Nanobody mutations against a Comamonadaceae toxin-antitoxin repressor

The target was the cytotoxic translational repressor of a toxin-antitoxin stability system from Comamonadaceae.

Target sequence: MAGGFRVVGRTDRFKKDFARLDAQQQQAVLECIRDLALNPIPTVRRYHCVSNKRPKVYSLDVFPNHSYKMTIQIEGSDVTLRRVGTHKSIDGNP

Starting nanobody, numbered sequentially along the chain: QVQLQESGGGLVQPGGSLRLSCAASGSSISNMFVGWYRQAPGKQREQVATILGNILEVYADSVKGRFTISRDNAKNTVYLQMNSLKPEDTAVYYCNAVEFTRSGGYGESWGQGTQVTVSS

A model of the two together, with the target as the first chain:
């Protein structure tokens, strides 16, 4: 089981992605970020590895309908926020 | 446990400004989600602004460009600078802090609230 993460930063791309979201979407992203600290991460987030390269990249769902994803990279328990956006935009370039 | 005390509310004319303070004690807020919520009579409590460390700030659409959330870690305090106030901003403003527990849950604390009234 995975969780208990600490968010220590975000990429410049995440900042740009986040700024394009509306207020409802930004609020949902904050809730998704809060869930990273839970142990285990709630199953509705569908936390899973999407790249085994270095660094490893993981994905979480932002909404229950799976329309938006947030990607992260992990070093130990420290998380950097990578991307956020629609399922289509994230799956091609996580 | 973190304890929160709001201050800075009051009566102000439309177009005016107020700065709310949320002073925390008992624990450092440096890695907590700290936010401002408000509740007007007959309405549901709504999020106004949230700050997560130095990482993200989120605002409700109704306050973007007018309100600014900020943090002073040395004073263990979060601020809400409210500019260009409108009668629609009249509400009780609450500070909220979410602390991640070592067991993987949330610790949530609320202040008592401070009244903001925007009226001629």
């Amino acid at each position: 089981m995975a969780g208990g993460f600490r968010v220590v930063g975000r990429t410049d791309r995440f900042k740009k992605d986040f700024a394009r979201l509306d207020a409802q979407q930004q609020q949902a992203v904050l809730e998704c970020i809060r869930d990273l600290a839970l142990n285990p991460i709630p199953t509705v987030r569908r936390y899973h590895c999407v790249s085994n390269k270095r660094p490893k990249v993981y994905s979480l769902d932002v909404f229950p309908n799976h329309s938006y994803k947030m990607t992260i990279q992990i070093e130990g328990s420290d998380v950097t926020l990578r991307r956020v956006g629609t399922h289509k935009s994230i799956d091609g370039n996580p | 446990q973190v304890q929160l005390q709001e201050s800075g509310g009051g009566l102000v004319q439309p177009g005016g400004s107020l700065r709310l303070s949320c002073a925390a004690s008992g624990s450092s807020i440096s890695n907590m989600f700290v936010g401002w919520y408000r509740q007007a009579p007959g309405k549901q409590r709504e999020q106004v602004a949230t700050i997560l460390g130095n990482i993200l700030e989120v605002y409700a659409d109704s306050v973007k460009g007018r309100f600014t959330i900020s943090r002073d870690n040395a004073k263990n305090t979060v601020y809400l600078q409210m500019n260009s106030l409108k009668p629609e901003d009249t509400a009780v403003y609450y500070c909220n802090a979410v602390e991640f527990t070592r067991s993987g849950g949330y610790g949530e604390s609320w202040g008592q609230g401070t009244q903001v009234t925007v009226s001629s």

All structures and binding effects here came from computational prediction, not from laboratory measurement.

Round 1 introduced L52Y in CDR2 and S103R in CDR3, a pair predicted to be neutral for binding. L52 had grazed target I33, whereas the larger tyrosine lay against target V7. Position 103 only brushed target N39 with either side chain. Neither mutation was kept.

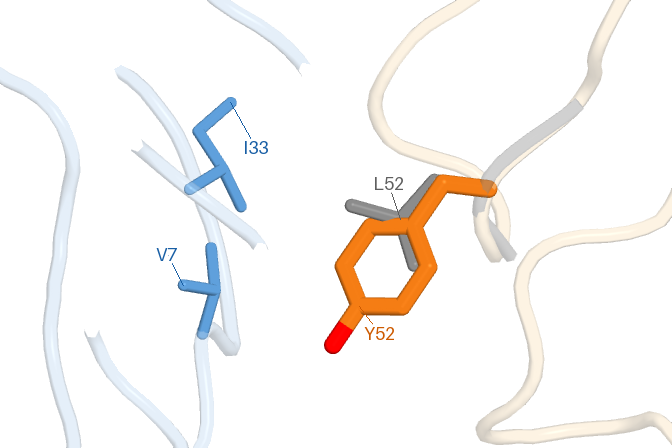
L52Y near target V7 and I33, with the old side chain gray, the new one orange and target residues blue. These views use one predicted model apiece and draw its polar contacts as dashes; the description keeps to bonds found in a majority of the models.

Round 2 evaluated L52Y with L56G, both in CDR2, and gave a looser predicted binder than the parent sequence. No reliable pose emerged. L56 had rested on target F18, and since Y52 had just been tolerated, losing that hydrophobic side chain was the likelier cause.

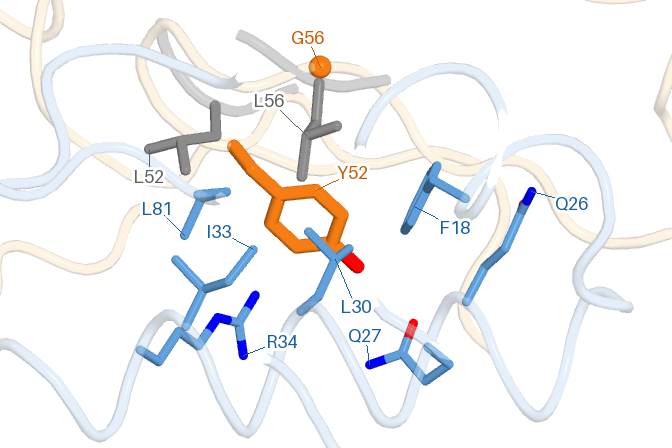
L52Y and L56G laid onto the earlier pose, near target F18, L30 and I33.

In round 3, F33M in CDR1 and N54D in CDR2 were predicted to enhance affinity greatly. F33 had covered target L30, I33 and R34; methionine retained L30 and R34. Position 54 made no lasting contact either way. Elsewhere, binder Q47 settled against target Q27, and binder E108 formed a salt bridge with target R34. Flexible methionine may have allowed a better fit, but neither mutation was tested alone. Both entered the parent sequence.

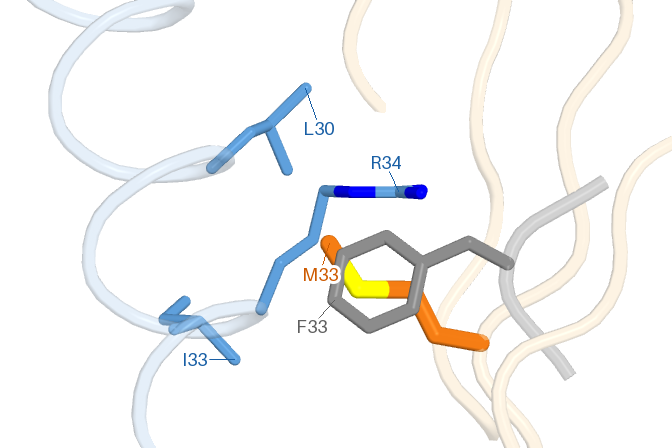
F33M beside target L30, I33 and R34.

In round 4, N96A and G105V in CDR3 left predicted binding essentially unmoved and were dropped. Alanine gave up the hydrogen bond from N96 to target R34, and valine lost the glycine's light touch on target A37. That hydrogen bond appeared dispensable.

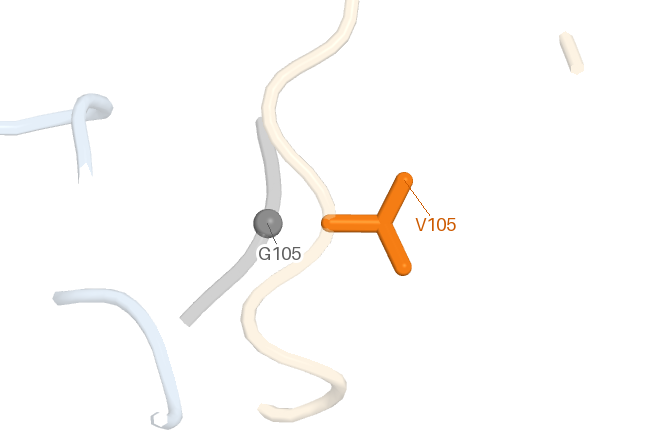
G105V, with no target residue close enough to draw.

Round 5 paired L52F and V58E in CDR2, which proved highly detrimental to predicted binding and left no trustworthy pose. L52 had only skimmed target V7 and I33, while V58 had nestled against target F18 and L30. Burying a charge on that greasy surface probably cost most, although F52 could have contributed.

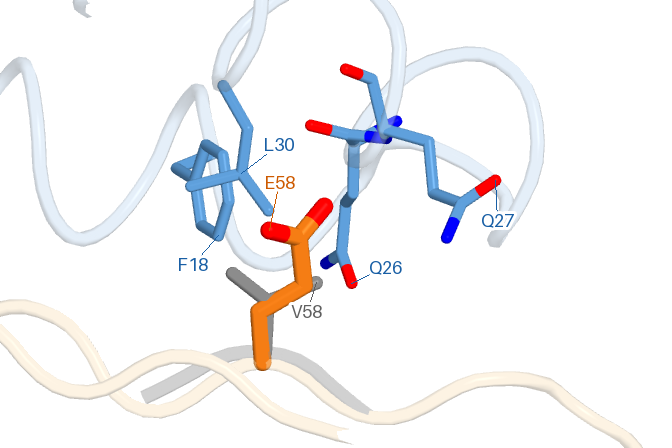
V58E laid onto the earlier pose, near target F18, Q26, Q27 and L30.

Round 6 tested I55K in CDR2, and the model bound far more loosely than the parent sequence. Isoleucine had lain along target V7, V8, G9 and R10; lysine held none of them. New packing of binder L52, V58 and F100 on target I33, Q26 and R6, respectively, did not compensate. The site seemed to need a hydrophobic residue, and R10 may have repelled the lysine.

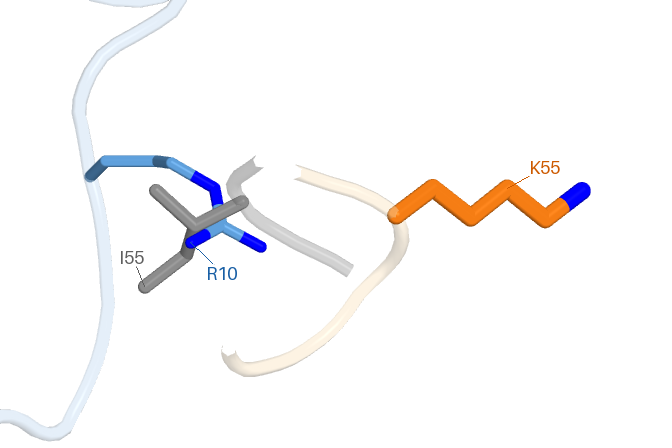
I55K near target R10, with the old binder laid onto the new pose.

Round 7's CDR3 mutations, R102S and G105E, were predicted to be affinity-neutral and were not retained. Serine replaced a hydrogen bond to target S77 with glancing contacts at G4 and S77. E105 lost the slight touch on target A37, while binder F100 gained packing on target R6.

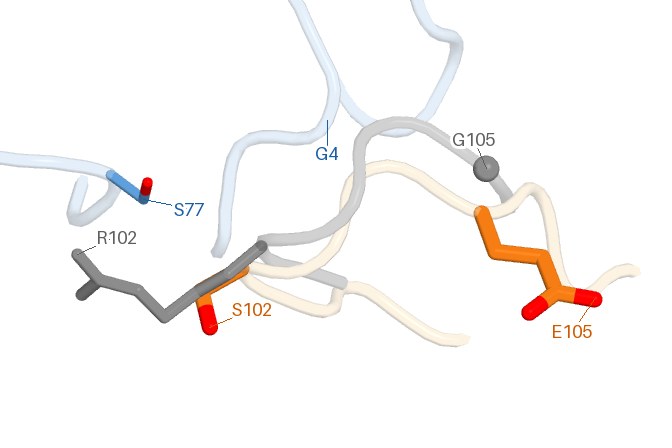
R102S and G105E, with target G4 and S77.

In round 8, S30K and N31G in CDR1 pushed predicted binding upward. Neither new residue held the target, and N31 had merely brushed target R6. Binder L52 now packed on target I33, and binder V58 on target Q26, suggesting an indirect effect that could not be assigned to either mutation. Both joined the parent sequence.

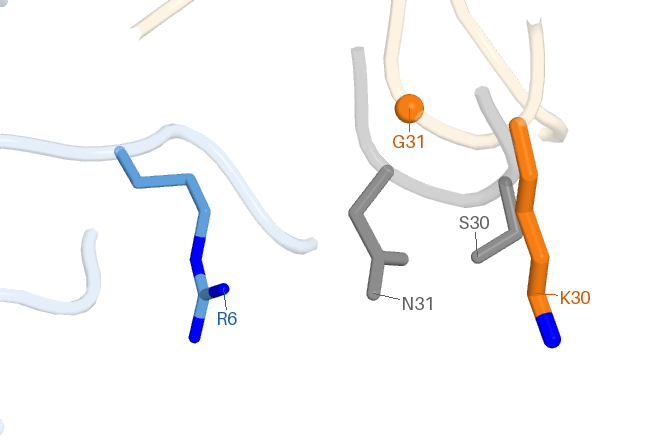
S30K and N31G, with target R6.

Round 9 combined Y59P in CDR2 with R102K in CDR3, to the detriment of predicted binding. Proline lost the tyrosine's faint contacts with target A23 and Q26; position 102 was unengaged before and after. Binder L56 gained target F14, but the L52 and V58 contacts from round 8 disappeared, as did a backbone hydrogen bond between binder G105 and target A37. Proline may have distorted its strand.

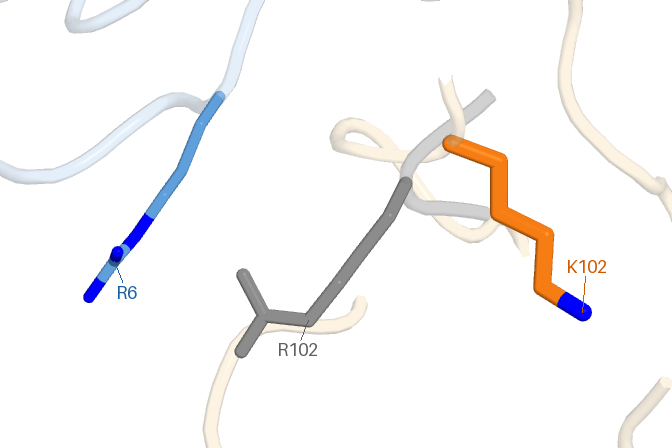
R102K, with target R6.

Round 10 evaluated Y59L alone, which was also modelled as a looser binder than the parent sequence. Leucine still grazed target A23 but no longer Q26. So small a contact change hardly explained the loss; tyrosine might help support the binder's own structure.

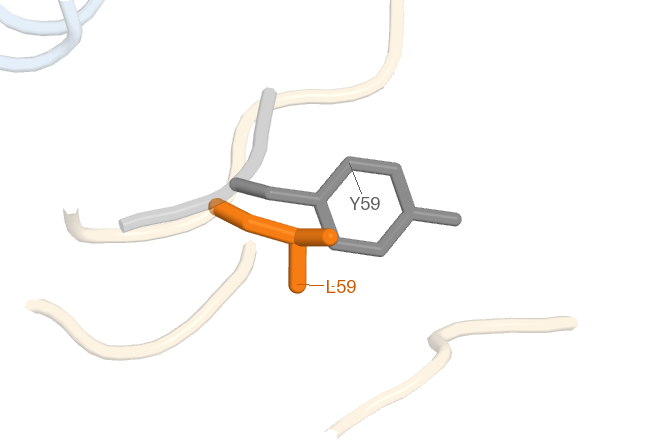
Y59L, with no target residue within drawing distance.

In round 11, M33A in CDR1 and Y106N in CDR3 sharply reduced predicted affinity. M33 had packed on target L30, I33 and R34, and Y106 on target R34 and L38; neither smaller replacement kept a stable contact. Binder Q47 also lost its packing on target Q27, and binder F100 and G105 their hold on target A37. Bulk probably mattered at one or both positions.

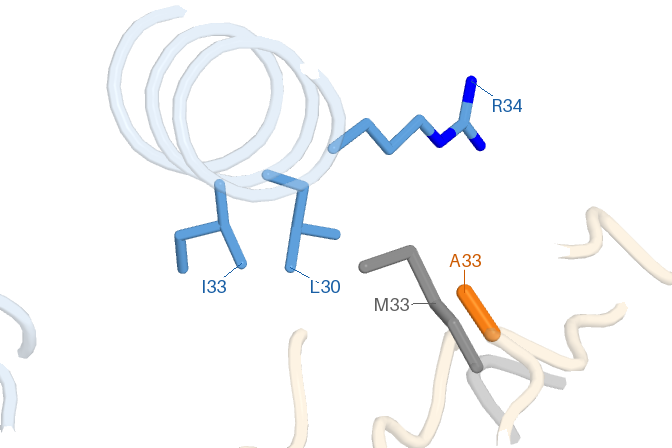
M33A beside target L30, I33 and R34.

Round 12 returned to L52Y, now alone, and it raised predicted binding. Leucine had packed on target I33. Tyrosine kept that contact, added target V7 and hydrogen-bonded to the V7 backbone, apparently suiting a hydrophobic patch with an available backbone partner. Binder F100 gained target I33, while binder M33 lost target R34. The contrast with round 1 could reflect the changed parent sequence or the absence of S103R. L52Y was carried forward.

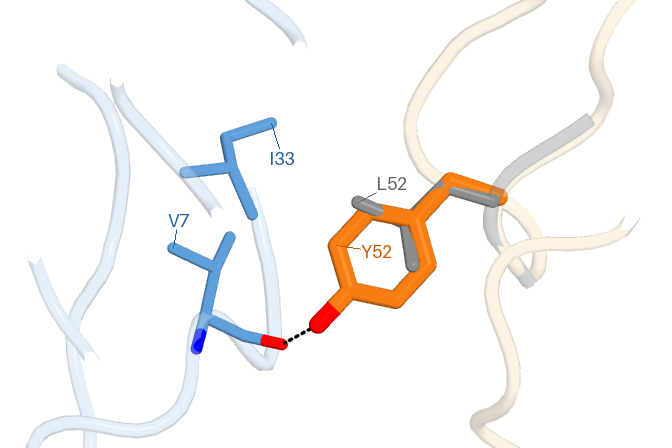
L52Y against target V7 and I33.

Round 13 made R102L and Y106K in CDR3, which were strongly detrimental to predicted binding. Leucine removed a positive charge near target R6 and just reached target S77. Position 106 went from packing on target R34 to packing on L38, and the G105 backbone bond to target A37 was lost. Binder M33 and Y37 gained contacts with target R34, and Q47 with target L30, without rescuing the design. Since S102 had been tolerated, replacing the aromatic Y106 with a cation near R34 was the more plausible cause.

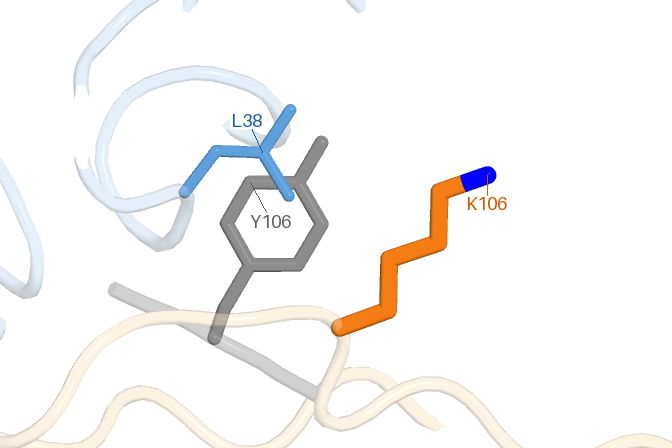
Y106K near target L38, with the old binder laid onto the new pose.

Round 14 evaluated G107V in CDR3, and the modelled binder was about as tight as the parent sequence. Neither residue engaged the target consistently, and glycine stayed.

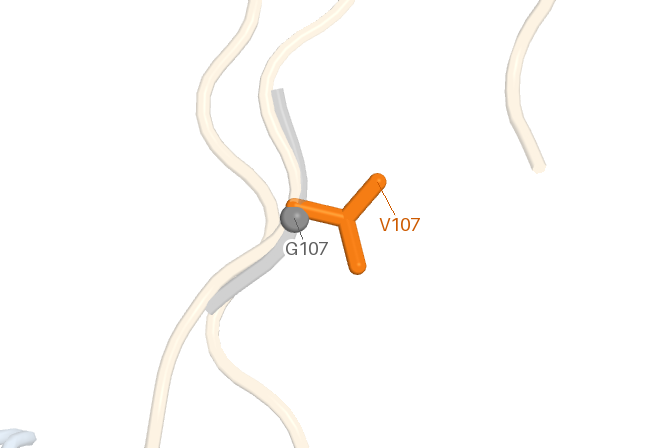
G107V, with no target residue near enough to show.

In round 15, E57L in CDR2 was computed to be affinity-neutral and was set aside. Both side chains only skimmed target F18 and Q26, so the extra hydrophobicity probably found little to bury.

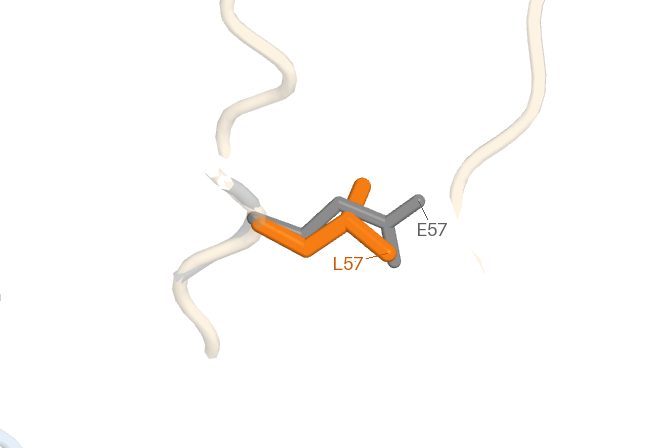
E57L, with no target residue in drawing range.

In round 16, D54E in CDR2 and G105E in CDR3 basically left predicted binding where it was. Either acid at 54 just grazed target R10, and E105 preserved the bond to target A37, which needed only backbone atoms. Binder Y37 and F100 gained contacts with target R34, and binder R102 with target S77, to no net benefit. The parent sequence stood.

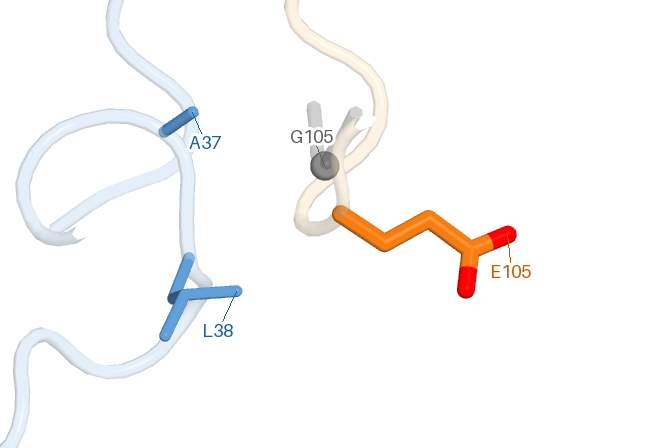
G105E beside target A37 and L38.

Round 17 tried L56W in CDR2, which was severely detrimental to predicted binding and yielded no dependable pose. Leucine had fitted against target F18, and tryptophan was probably too large for the space. Together with round 2, this suggested a narrow size preference.

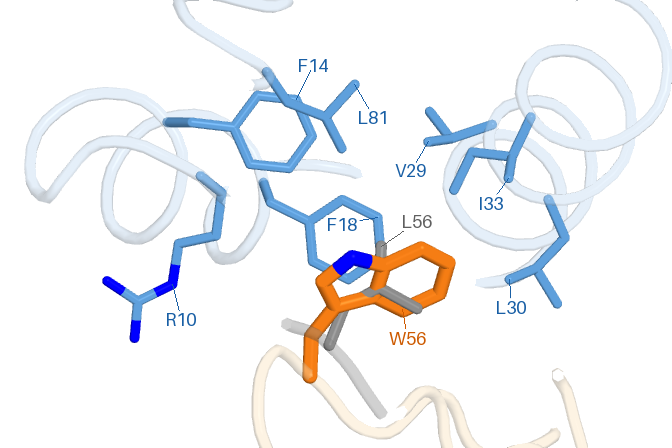
L56W laid onto the earlier pose, among target residues including F14, F18, L30 and I33.

The best design was the round 12 sequence, carrying S30K, N31G, F33M, L52Y and N54D. It had a confidently modelled interface and was predicted to bind far better than the start.

Final sequence: QVQLQESGGGLVQPGGSLRLSCAASGSSIKGMMVGWYRQAPGKQREQVATIYGDILEVYADSVKGRFTISRDNAKNTVYLQMNSLKPEDTAVYYCNAVEFTRSGGYGESWGQGTQVTVSS

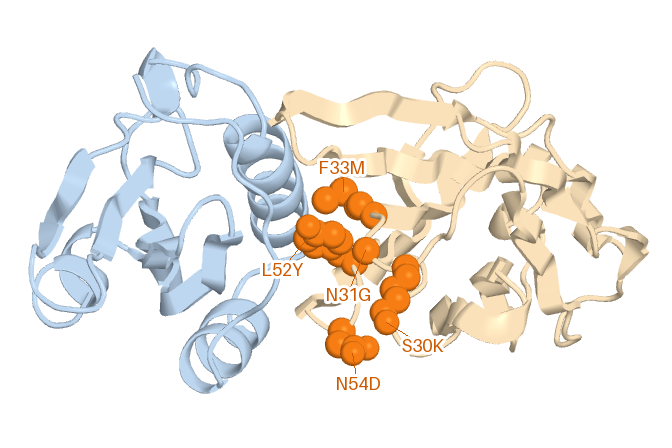
The final complex, with the target pale blue, the binder pale orange and side chains differing from the start as orange spheres.

Overall, the predictions favored hydrophobic coverage of the target's helical face and neighboring V7–R10 loop. In CDR2, that meant I55 along the loop, a medium-sized L56 on target F18, an uncharged V58 on target F18 and L30, and Y52 bridging target V7 and I33 with a backbone hydrogen bond. Binder M33 and T50 covered target L30, and framework Q47 hydrogen-bonded to target Q27. In CDR3, aromatic F100 lay on target R6, I33 and A37, and Y106 on target R34, with the backbone at 105 bonded to target A37. Binder positions 57, 105 and 107 tolerated the substitutions tried. The predictions argued against charge at 55 or 58, a much smaller or larger residue at 56, replacing Y59, and, on evidence from paired mutations, shrinking M33 or giving up the ring of Y106.